Scientist: The target is an Rrf2 family transcriptional regulator from a candidate division WOR-3 bacterium: MVKISQKTRYAVRALIRLSTYGNEGTTLKQISFKENIPLKFLEQIFSALVKAGILESKRGAEGGYRLKKDLSEITLYEVMKALREDVKLARCFDFVKKECPLAEYCSVESFWKELQNKITKIFEETTLGRK

The starting binder is an antibody Fv: VH: QVQLVQSGAEVKKPGASVKVSCKASGYTFGTNLMHWVRQAPGQGLEWIGKIGTDYGIPHFNQKFEDRATLTVDRSTSTVYMELSSLRSEDTAVYYCAKDSRKGIEYWGQGTTVTVSS VL: DIQMTQSPSSLSASVGDRVTITCRTSGNADRRIAWYQQKPGKAPKLLIYNADKLADAVPSRFSGSGSGTDYTLTISSLQPEDFATYYCQHSSSETYTFGGGTKVEIK

Folding the sequences together gives this model.
């Protein structure tokens, strides 16, 4: 069953909250308070999102973060990728070994690959901005 | 071209409420914040609050937090400001204004609200 | 919240004059200062953002400067269309605060 991790759910909530502050952005402490997300967890998430070019950190004594682009330009796929999270349906996409009997079933692999591609495309097309 | 068109002038009695609309066009609605700013006759500008036009999440000046309500209707690209328990000192021109990465850049024409007994 | 003291409250000047308007904040504004021009019966117009950056289509005679708690708007050579009221504005994550305004009148 495909599950969205807690880390990804926190990241989505935090990004939406951050967007409400506009160009000024806000601090992790403020987001942690408003969204009830543990501050240390949020620190890890935001570090990854800055690295991925979704956020920028703010200079100055107060610091903080702001969005680098609109929520409508941020896909769920790139958020998950920044957090090093995976949407793979089956483990066989991640390894193929001589001892794995599934390697011999090309038609079965093709079926699961087509399904995986559809699911990945849904995540690539899903933005955090409301339509 | 970005346009913000506000509803017409209102005359209210003390204790009533007023709801001012702000219809946006000329950009992708839901991508920026909408601000509300008022100006009493002969006075300066006073920030009331802001609302995200995507999820409808507001922030308020503490002065107005208990009397002001900001809402969004995405289907009509319209933002509303409602102010309750009106007093004579609430007589002002009320502006909606769209932010950009530069600041509060695009302003509506203003809506005059007059509170008199 | 940061409080804003704008000075002077009014001034009289002639076309061609250099005009300087100041805005002092109660705490470090961290250059989150904007300047607006407002003419009677009109909505405000953004002039300067981030303390010193010109907004689109704003004449280069307008400039902003400052840091910390002290910020200025300068009009290098006042033109007839520049007679208006000017506001500084500070933005934080939670709140936006306007200065009291400076009315620039023709002498």
């Amino acid at each position: 069953m495909v599950k969205i991790s807690q880390k990804t759910r926190y990241a989505v909530r935090a990004l939406i909250r951050l967007s409400t502050y506009g160009n000024e952005g806000t601090t992790l402490k403020q987001i942690s308070f408003k969204e009830n997300i543990p501050l240390k967890f949020l620190e890890q998430i935001f570090s990854a999102l800055v690295k991925a070019g979704i956020l920028e950190s703010k200079r100055g004594a107060e610091g903080g973060y702001r969005l680098k682009k609109d929520l409508s330009e941020i896909t769920l796929y790139e958020v998950m990728k920044a957090l090093r999270e995976d949407v793979k349906l089956a483990r066989c996409f991640d390894f193929v070994k001589k001892e794995c009997p599934l390697a011999e079933y090309c038609s079965v692999e093709s079926f699961w690959k087509e399904l995986q591609n559809k699911i990945t495309k849904i995540f690539e097309e899903t933005t955090l901005g409301r339509k | 071209q970005v346009q913000l068109v506000q509803s017409g002038a209102e005359v209210k009695k003390p204790g009533a409420s007023v709801k001012v609309s702000c219809k946006a066009s000329g950009y992708t609605f839901g991508t920026n914040l909408m601000h509300w700013v008022r100006q009493a006759p002969g006075q300066g500008l006073e920030w009331i609050g802001k609302i995200g036009t995507d999820y409808g999440i507001p922030h308020f000046n503490q002065k107005f937090e208990d009397r002001a309500t900001l809402t969004v209707d995405r289907s009509t690209s319209t933002v509303y400001m409602e102010l309750s328990s009106l007093r004579s000192e609430d007589t002002a021109v009320y502006y909606c204004a769209k932010d950009s990465r530069k600041g509060i850049e695009y302003w509506g024409q203003g809506t005059t609200v007059t509170v008199s007994s | 919240d940061i409080q804003m003291t704008q000075s002077p409250s009014s001034l009289s000047a002639s076309v061609g004059d250099r005009v300087t308007i100041t805005c002092r904040t109660s705490g470090n504004a961290d250059r989150r200062i904007a300047w607006y021009q407002q003419k009677p019966g009109k909505a405000p117009k953004l002039l300067i953002y981030n303390a010193d950056k010109l907004a689109d289509a704003v004449p280069s005679r307008f400039s902003g400067s400052g840091s910390g708690t002290d910020y200025t708007l300068t009009i290098s050579s006042l033109q007839p269309e520049d007679f208006a009221t000017y506001y500084c504005q500070h933005s934080s994550s939670e709140t936006y605060t306007f200065g009291g305004g400076t009315k620039v009148e023709i002498k």

How does it sit?

Colleague: Numbering runs sequentially along each chain, with H: for heavy, L: for light and no prefix for the target. Every structure and outcome here is computed, and none is confirmed by experiment.

The Fv grips a helix end and the following loop, T20 to E24. H:L33, H:I57 and H:H59 gather around T20, with the histidine hydrogen-bonding to it. The backbone of H:S100 and H:R101 bonds to N23, L:R32 forms a salt bridge with E24, and L:S93 and L:E94 rest against Y21. To one side, H:Y55 lies against I16, L71 and R130 and bonds to the L128 backbone.

Scientist: What happens with H:L33Y, H:H59W and H:K102M?

Colleague: The modelled interaction gets much weaker, and no reliable pose emerges. H:L33 and H:H59 both fit against T20, so enlarging them together may crowd it. H:K102 only grazes N23. The swaps can't be judged separately.

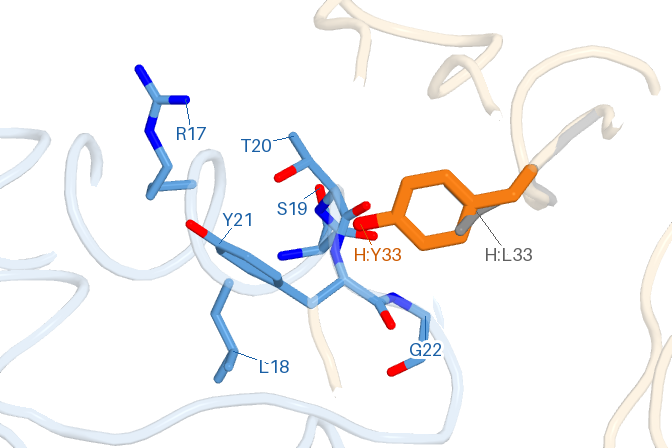
H:L33Y near T20 and G22, overlaid on the earlier pose, with the old side chain gray, the new one orange and target residues blue. Throughout, dashed lines are the polar contacts of just the one model drawn; the description keeps to bonds found in a majority of the models.

Scientist: And H:I57R with H:D99E and L:S92T?

Colleague: Again the modelled interaction is far weaker, with no dependable placement. H:I57 gives T20 a compact nonpolar neighbor, whereas arginine could bring positive charge near R17. H:D99 and L:S92 hardly reach the target, though changing them might disturb their loops.

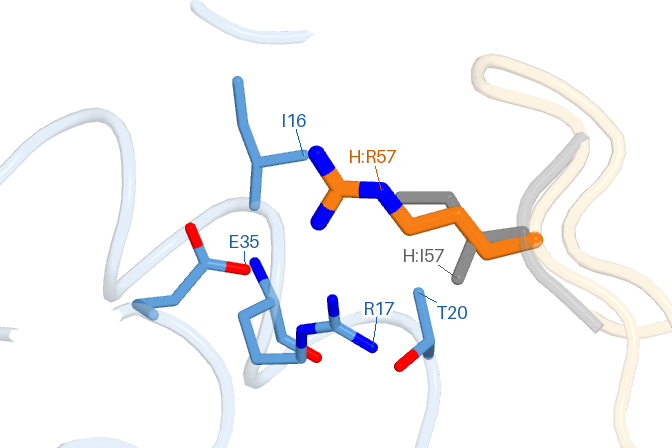
H:I57R with target I16, R17, T20 and E35.

Scientist: What about H:D99F and H:G103P?

Colleague: They weaken the modelled interaction sharply and leave the pose uncertain. Both original residues just brush N23, so lost contacts explain little. A bulky ring and a rigid proline may distort CDR-H3, whose backbone holds N23.

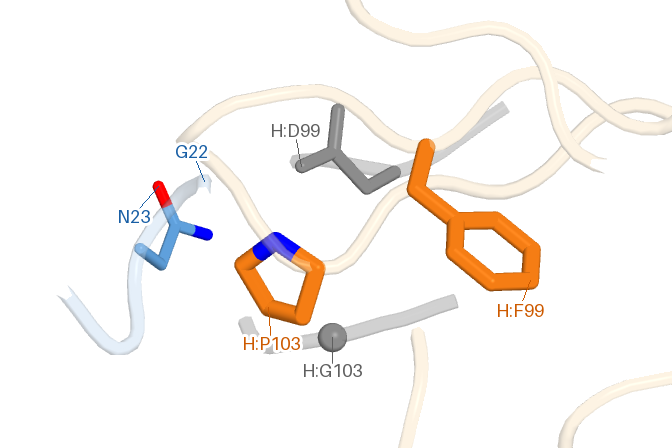
H:D99F and H:G103P beside target G22 and N23.

Scientist: How do H:T53I and H:H59Y fare?

Colleague: The modelled interaction gets stronger, making this variant the baseline. Tyrosine keeps the histidine's bond to T20 and its packing on T20 and Y21, and also reaches far enough to hydrogen-bond with R17. Position H:53 has no steady target contact before or after. Elsewhere, the H:G30 backbone bonds to D70 and H:K50 to the T20 backbone, while H:S100 lets go of N23. The tyrosine's reach may help, but neither swap is tested alone.

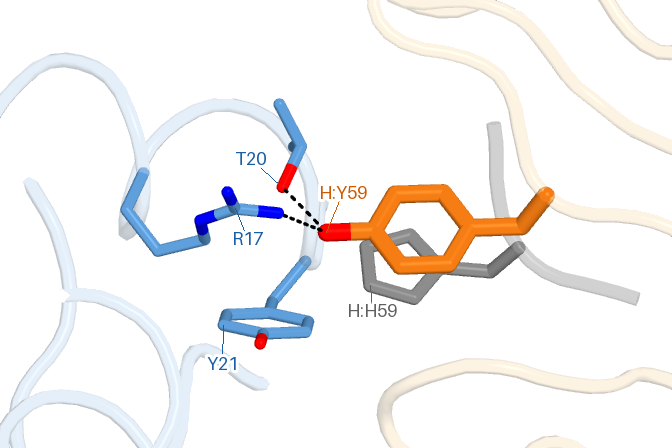
H:H59Y with target R17, T20 and Y21.

Scientist: From there, H:L33T and H:R101K?

Colleague: That gives a weaker modelled interaction. The shorter threonine only skims T20, where leucine packs against it. In this baseline H:R101 pairs with E56, and lysine keeps that salt bridge but loses the hydrogen bonds to N23 and the L67 backbone. Keeping the charge apparently isn't enough, though the looser fit at T20 could equally be responsible.

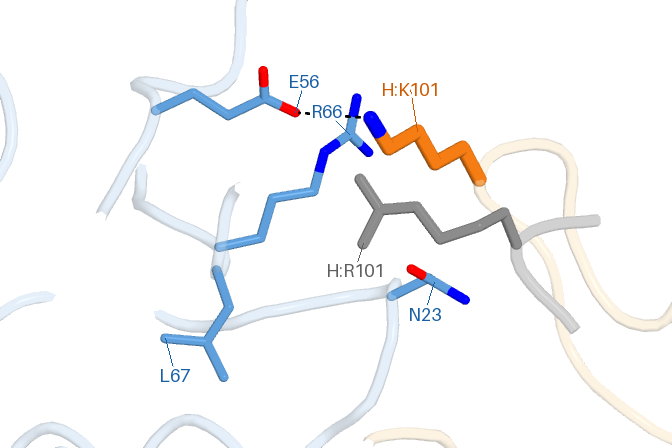
H:R101K among target N23, E56, R66 and L67.

Scientist: What do H:F29H and H:G103N do?

Colleague: They strengthen the modelled interaction, and both enter the baseline. In CDR-H1, phenylalanine lies against K68, K69 and D70. Histidine trades that for a hydrogen bond to D70, plausibly a better match for a carboxylate. H:N103 only grazes N23, but the H:S100 backbone bond to N23 returns. H:Y27 also gains a bond to S72 and contact with K131. Either swap could contribute.

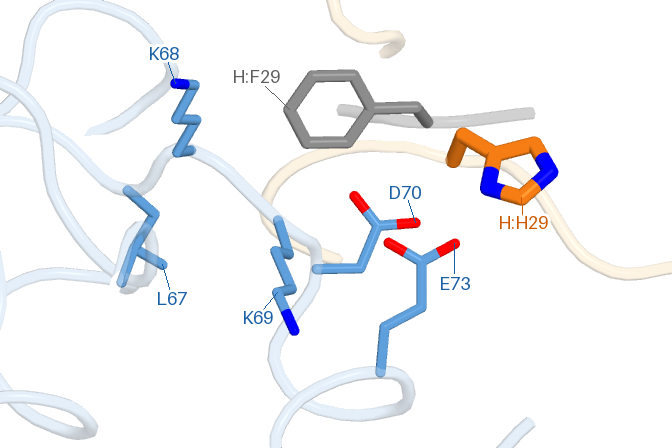
H:F29H beside target K68, K69, D70 and E73.

Scientist: Suppose we take H:Y27N and H:Y59P?

Colleague: The modelled interaction becomes much weaker. H:Y27 bonds to D70 and S72, and H:Y59 to R17 and T20, but neither replacement holds any steady contact. Asparagine is probably too short, and proline has no polar side chain to offer T20. The bond from H:H29 to D70 disappears too.

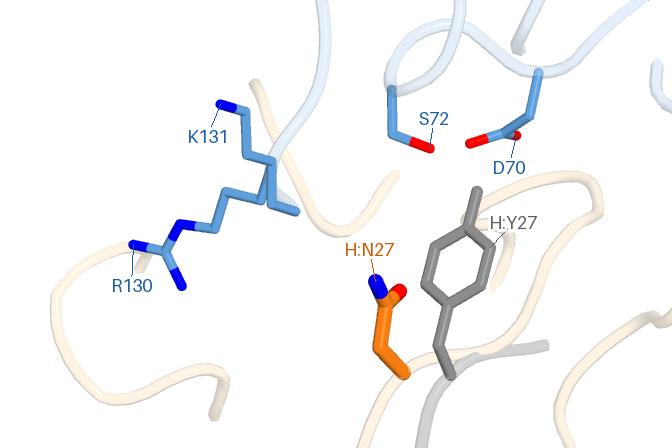
H:Y27N with target D70, S72, R130 and K131.

Scientist: And H:Y59H, H:S100T and L:Y96H together?

Colleague: Stronger, in the modelled interaction, so all three carry forward. The restored histidine gives up R17 but bonds to both the side chain and backbone of T20, still packing on T20 and Y21. That suggests the R17 bond is dispensable. H:T100 keeps the backbone bond to N23, and position L:96 makes no steady contact either way. H:Y55 gains packing on L128, while the light chain loses links to Q30 and K34. The contacts don't single out a cause.

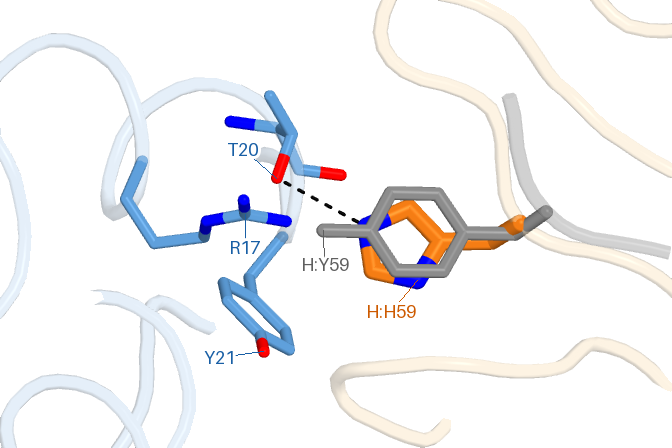
H:Y59H with target R17, T20 and Y21.

Scientist: What comes of H:N103I, L:S92A and L:S93T?

Colleague: A far weaker modelled interaction, without a trustworthy pose. L:S93 rests on Y21, where an extra methyl might fit poorly. The other two residues scarcely touch N23 and E24, so the old contacts don't account for so large a drop.

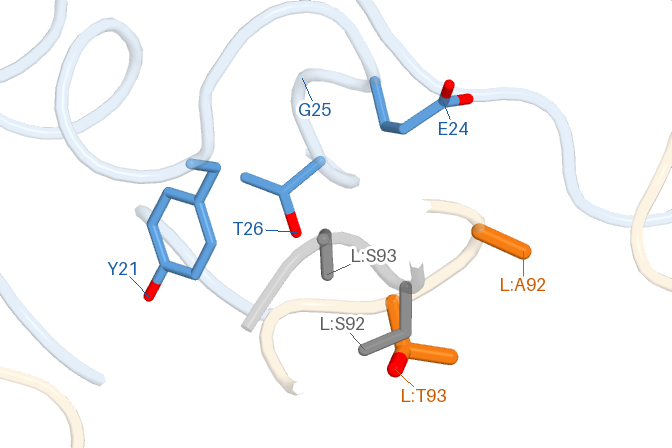
L:S93T and L:S92A near target Y21, E24, G25 and T26, overlaid on the earlier pose.

Scientist: How about H:D54S with H:R101T?

Colleague: The modelled interaction weakens greatly. Serine keeps the bond to the R130 backbone but loses aspartate's packing on G129. Threonine keeps the backbone bond to N23, yet can't replace the salt bridges that H:R101 now makes with D70 and E73. H:Y27 and H:H29 also release D70, so I infer that the arginine helps secure this acidic patch.

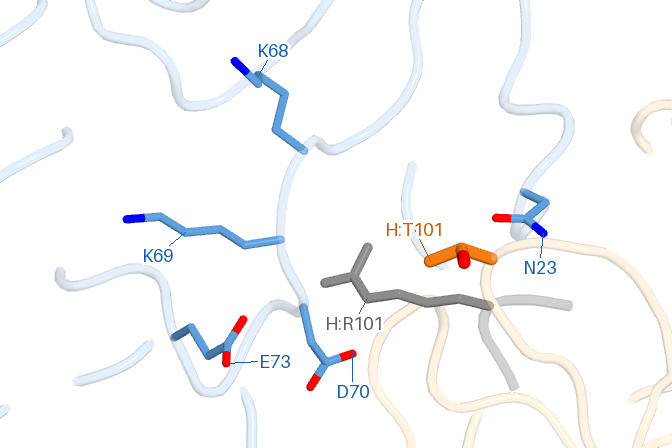
H:R101T with target N23, D70 and E73.

Scientist: What of H:N32D and H:Y55F?

Colleague: The pair makes the modelled interaction much weaker, and the pose is unresolved. Phenylalanine retains a ring for I16 and L128 but lacks the hydroxyl to bond with the L128 backbone. That may matter, although H:N32D also adds a charge at a position that just brushes R130.

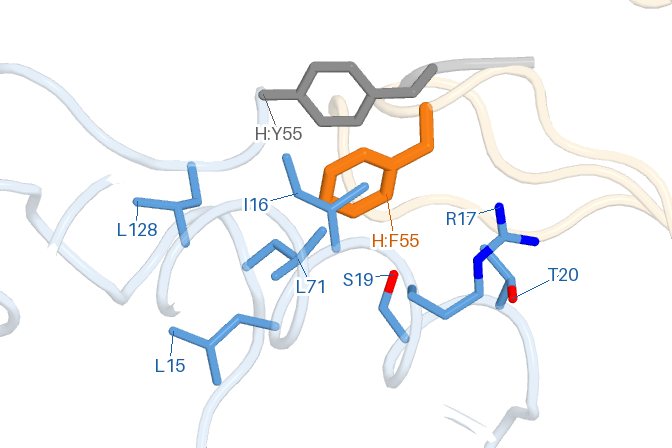
H:Y55F near target I16, L71 and L128, overlaid on the earlier pose.

Scientist: And H:N32A with L:R32E?

Colleague: Here too the modelled interaction is far weaker, with no credible pose. L:R32 packs against E24 and pairs with its charge. Glutamate would probably repel E24, even if it suits nearby K58 better. H:N32A removes little direct contact, but its share is unknown.

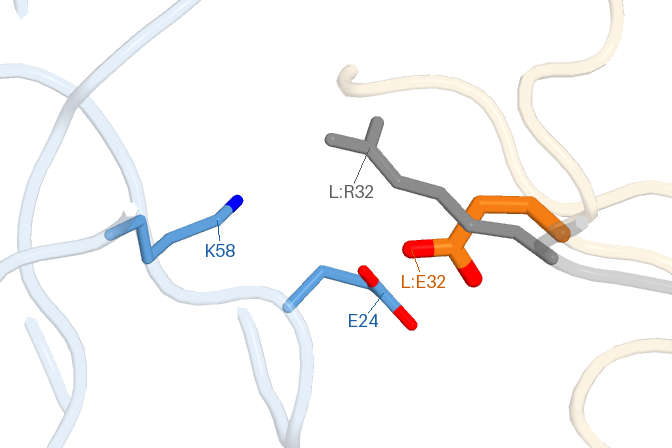
L:R32E with target E24 and K58, overlaid on the earlier pose.

Scientist: What if H:I57R is paired with H:R101Y?

Colleague: The modelled interaction is much weaker, and the Fv finds no settled position. Tyrosine can't supply the positive charge facing D70 and E73, and arginine again replaces the isoleucine against T20. Both variants containing H:I57R fare badly, though neither isolates it.

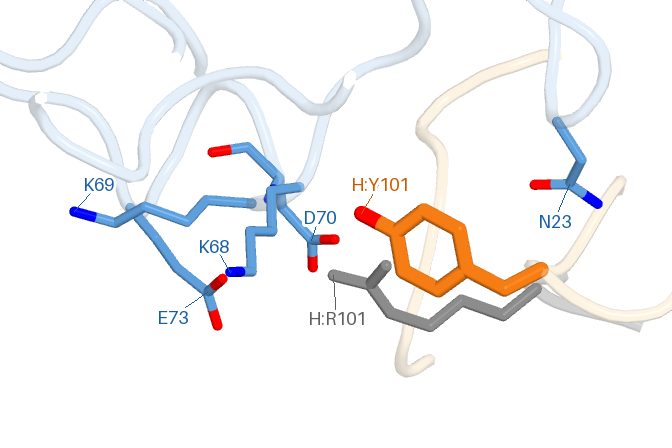
H:R101Y near target N23, D70 and E73, overlaid on the earlier pose.

Scientist: How does H:Y27Q do alongside L:R32Y?

Colleague: It leaves the modelled interaction far weaker. Glutamine, like asparagine earlier, loses the hold on D70, S72 and K131, suggesting that polarity alone can't replace the tyrosine. L:Y32 packs against E24 and K58 but forms no salt bridge. H:H29 loses D70 as well.

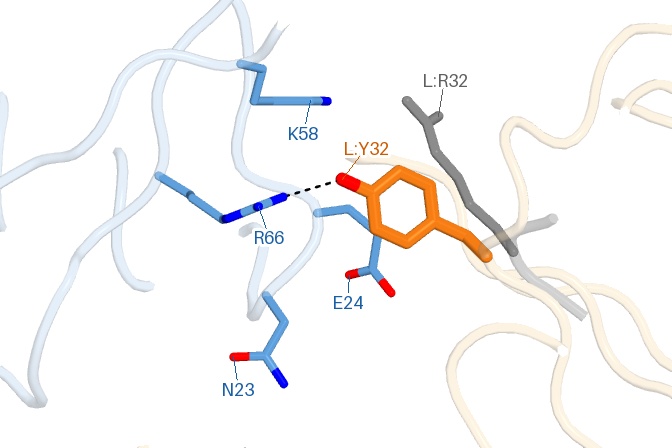
L:R32Y with target N23, E24, K58 and R66.

Scientist: And H:Y55N with L:S93Y?

Colleague: A large weakening of the modelled interaction follows, with no convincing pose. Asparagine is polar but lacks the ring that covers I16 and L128. Tyrosine may also be too bulky where the small L:S93 meets Y21.

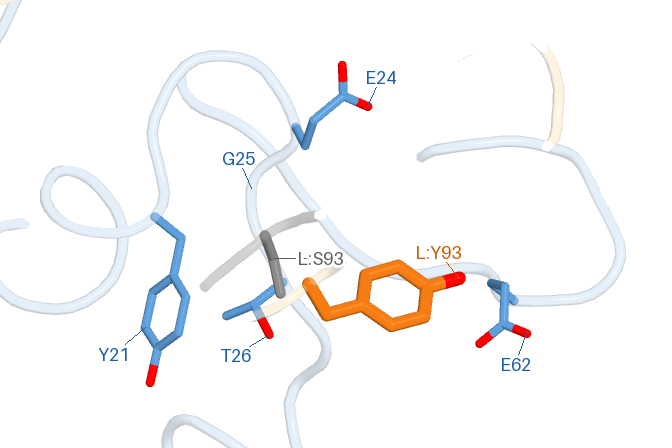
L:S93Y near target Y21, T26 and E62, overlaid on the earlier pose.

Scientist: What about H:H59D, L:S92T and L:S93R?

Colleague: The modelled interaction gets much weaker. Aspartate forms a salt bridge with K34 but abandons T20 and Y21. L:R93 also leaves Y21, lying along G25 and T26 and bonding to the E62 backbone, while L:T92 has no steady contact. H:Y27 and H:H29 lose their bonds to D70. The new contacts seem a poor trade for the central grip.

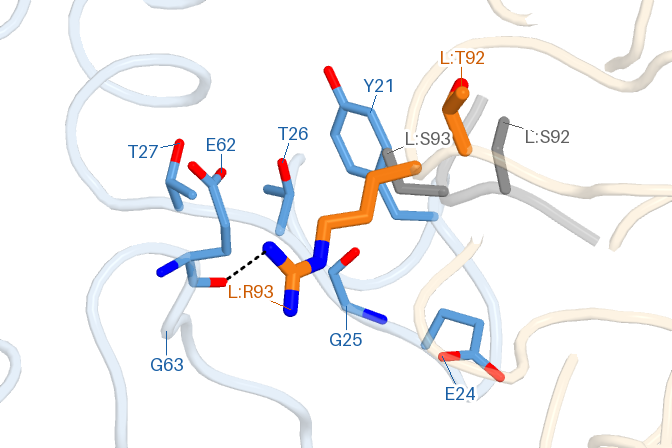
L:S93R and L:S92T with target Y21, G25, T26 and E62.

Scientist: And L:S93R with H:N103Y?

Colleague: The modelled interaction is weaker, though less drastically. Arginine again exchanges Y21 for T26 and the G25 and E62 backbones. H:Y103 gains a hydrogen bond to E24, where asparagine only grazes N23. But H:T100 loses its bond to N23 and H:R101 its salt bridge with E73, so the added bulk may displace CDR-H3.

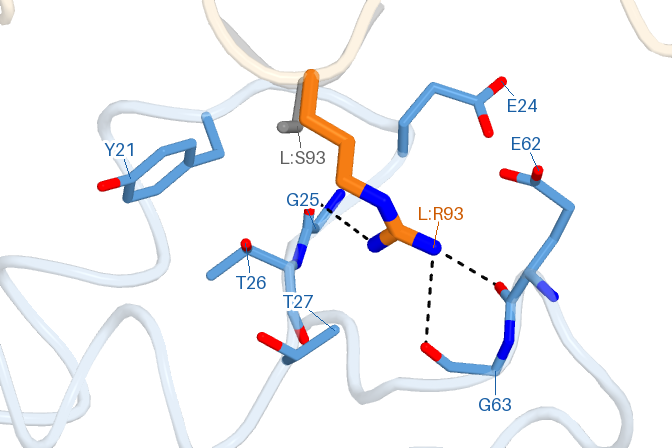
L:S93R with target Y21, G25, T26 and E62.

Scientist: Which design comes out best overall?

Colleague: The one carrying H:F29H, H:T53I, H:S100T, H:G103N and L:Y96H, with H:59 back at histidine. Its modelled interaction is much stronger than the starting design's, and its interface is confidently predicted.

Its sequence is: VH: QVQLVQSGAEVKKPGASVKVSCKASGYTHGTNLMHWVRQAPGQGLEWIGKIGIDYGIPHFNQKFEDRATLTVDRSTSTVYMELSSLRSEDTAVYYCAKDTRKNIEYWGQGTTVTVSS VL: DIQMTQSPSSLSASVGDRVTITCRTSGNADRRIAWYQQKPGKAPKLLIYNADKLADAVPSRFSGSGSGTDYTLTISSLQPEDFATYYCQHSSSETHTFGGGTKVEIK

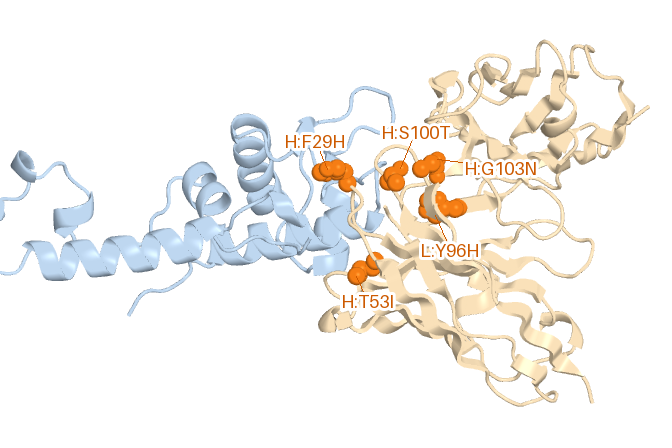
The final complex, with the target pale blue, the binder pale orange and side chains that differ from the start as orange spheres.

Scientist: So what does this target want from a binder?

Colleague: The predictions favor a close fit around T20 and Y21: medium-sized nonpolar side chains at H:33 and H:57, histidine or tyrosine at H:59, and a small serine at L:93. N23 is held by the CDR-H3 backbone, and E24 by arginine at L:32. Around D70, S72 and E73, they favor tyrosine at H:27, histidine at H:29 and arginine at H:101. At H:55, tyrosine offers both a ring for I16 and a hydroxyl for the L128 backbone.

They disfavor crowding T20, removing the arginines that face acidic residues, putting bulk or proline into CDR-H3, and giving up Y21 for more distant contacts. Because every variant combines swaps, these preferences remain inferences about individual positions.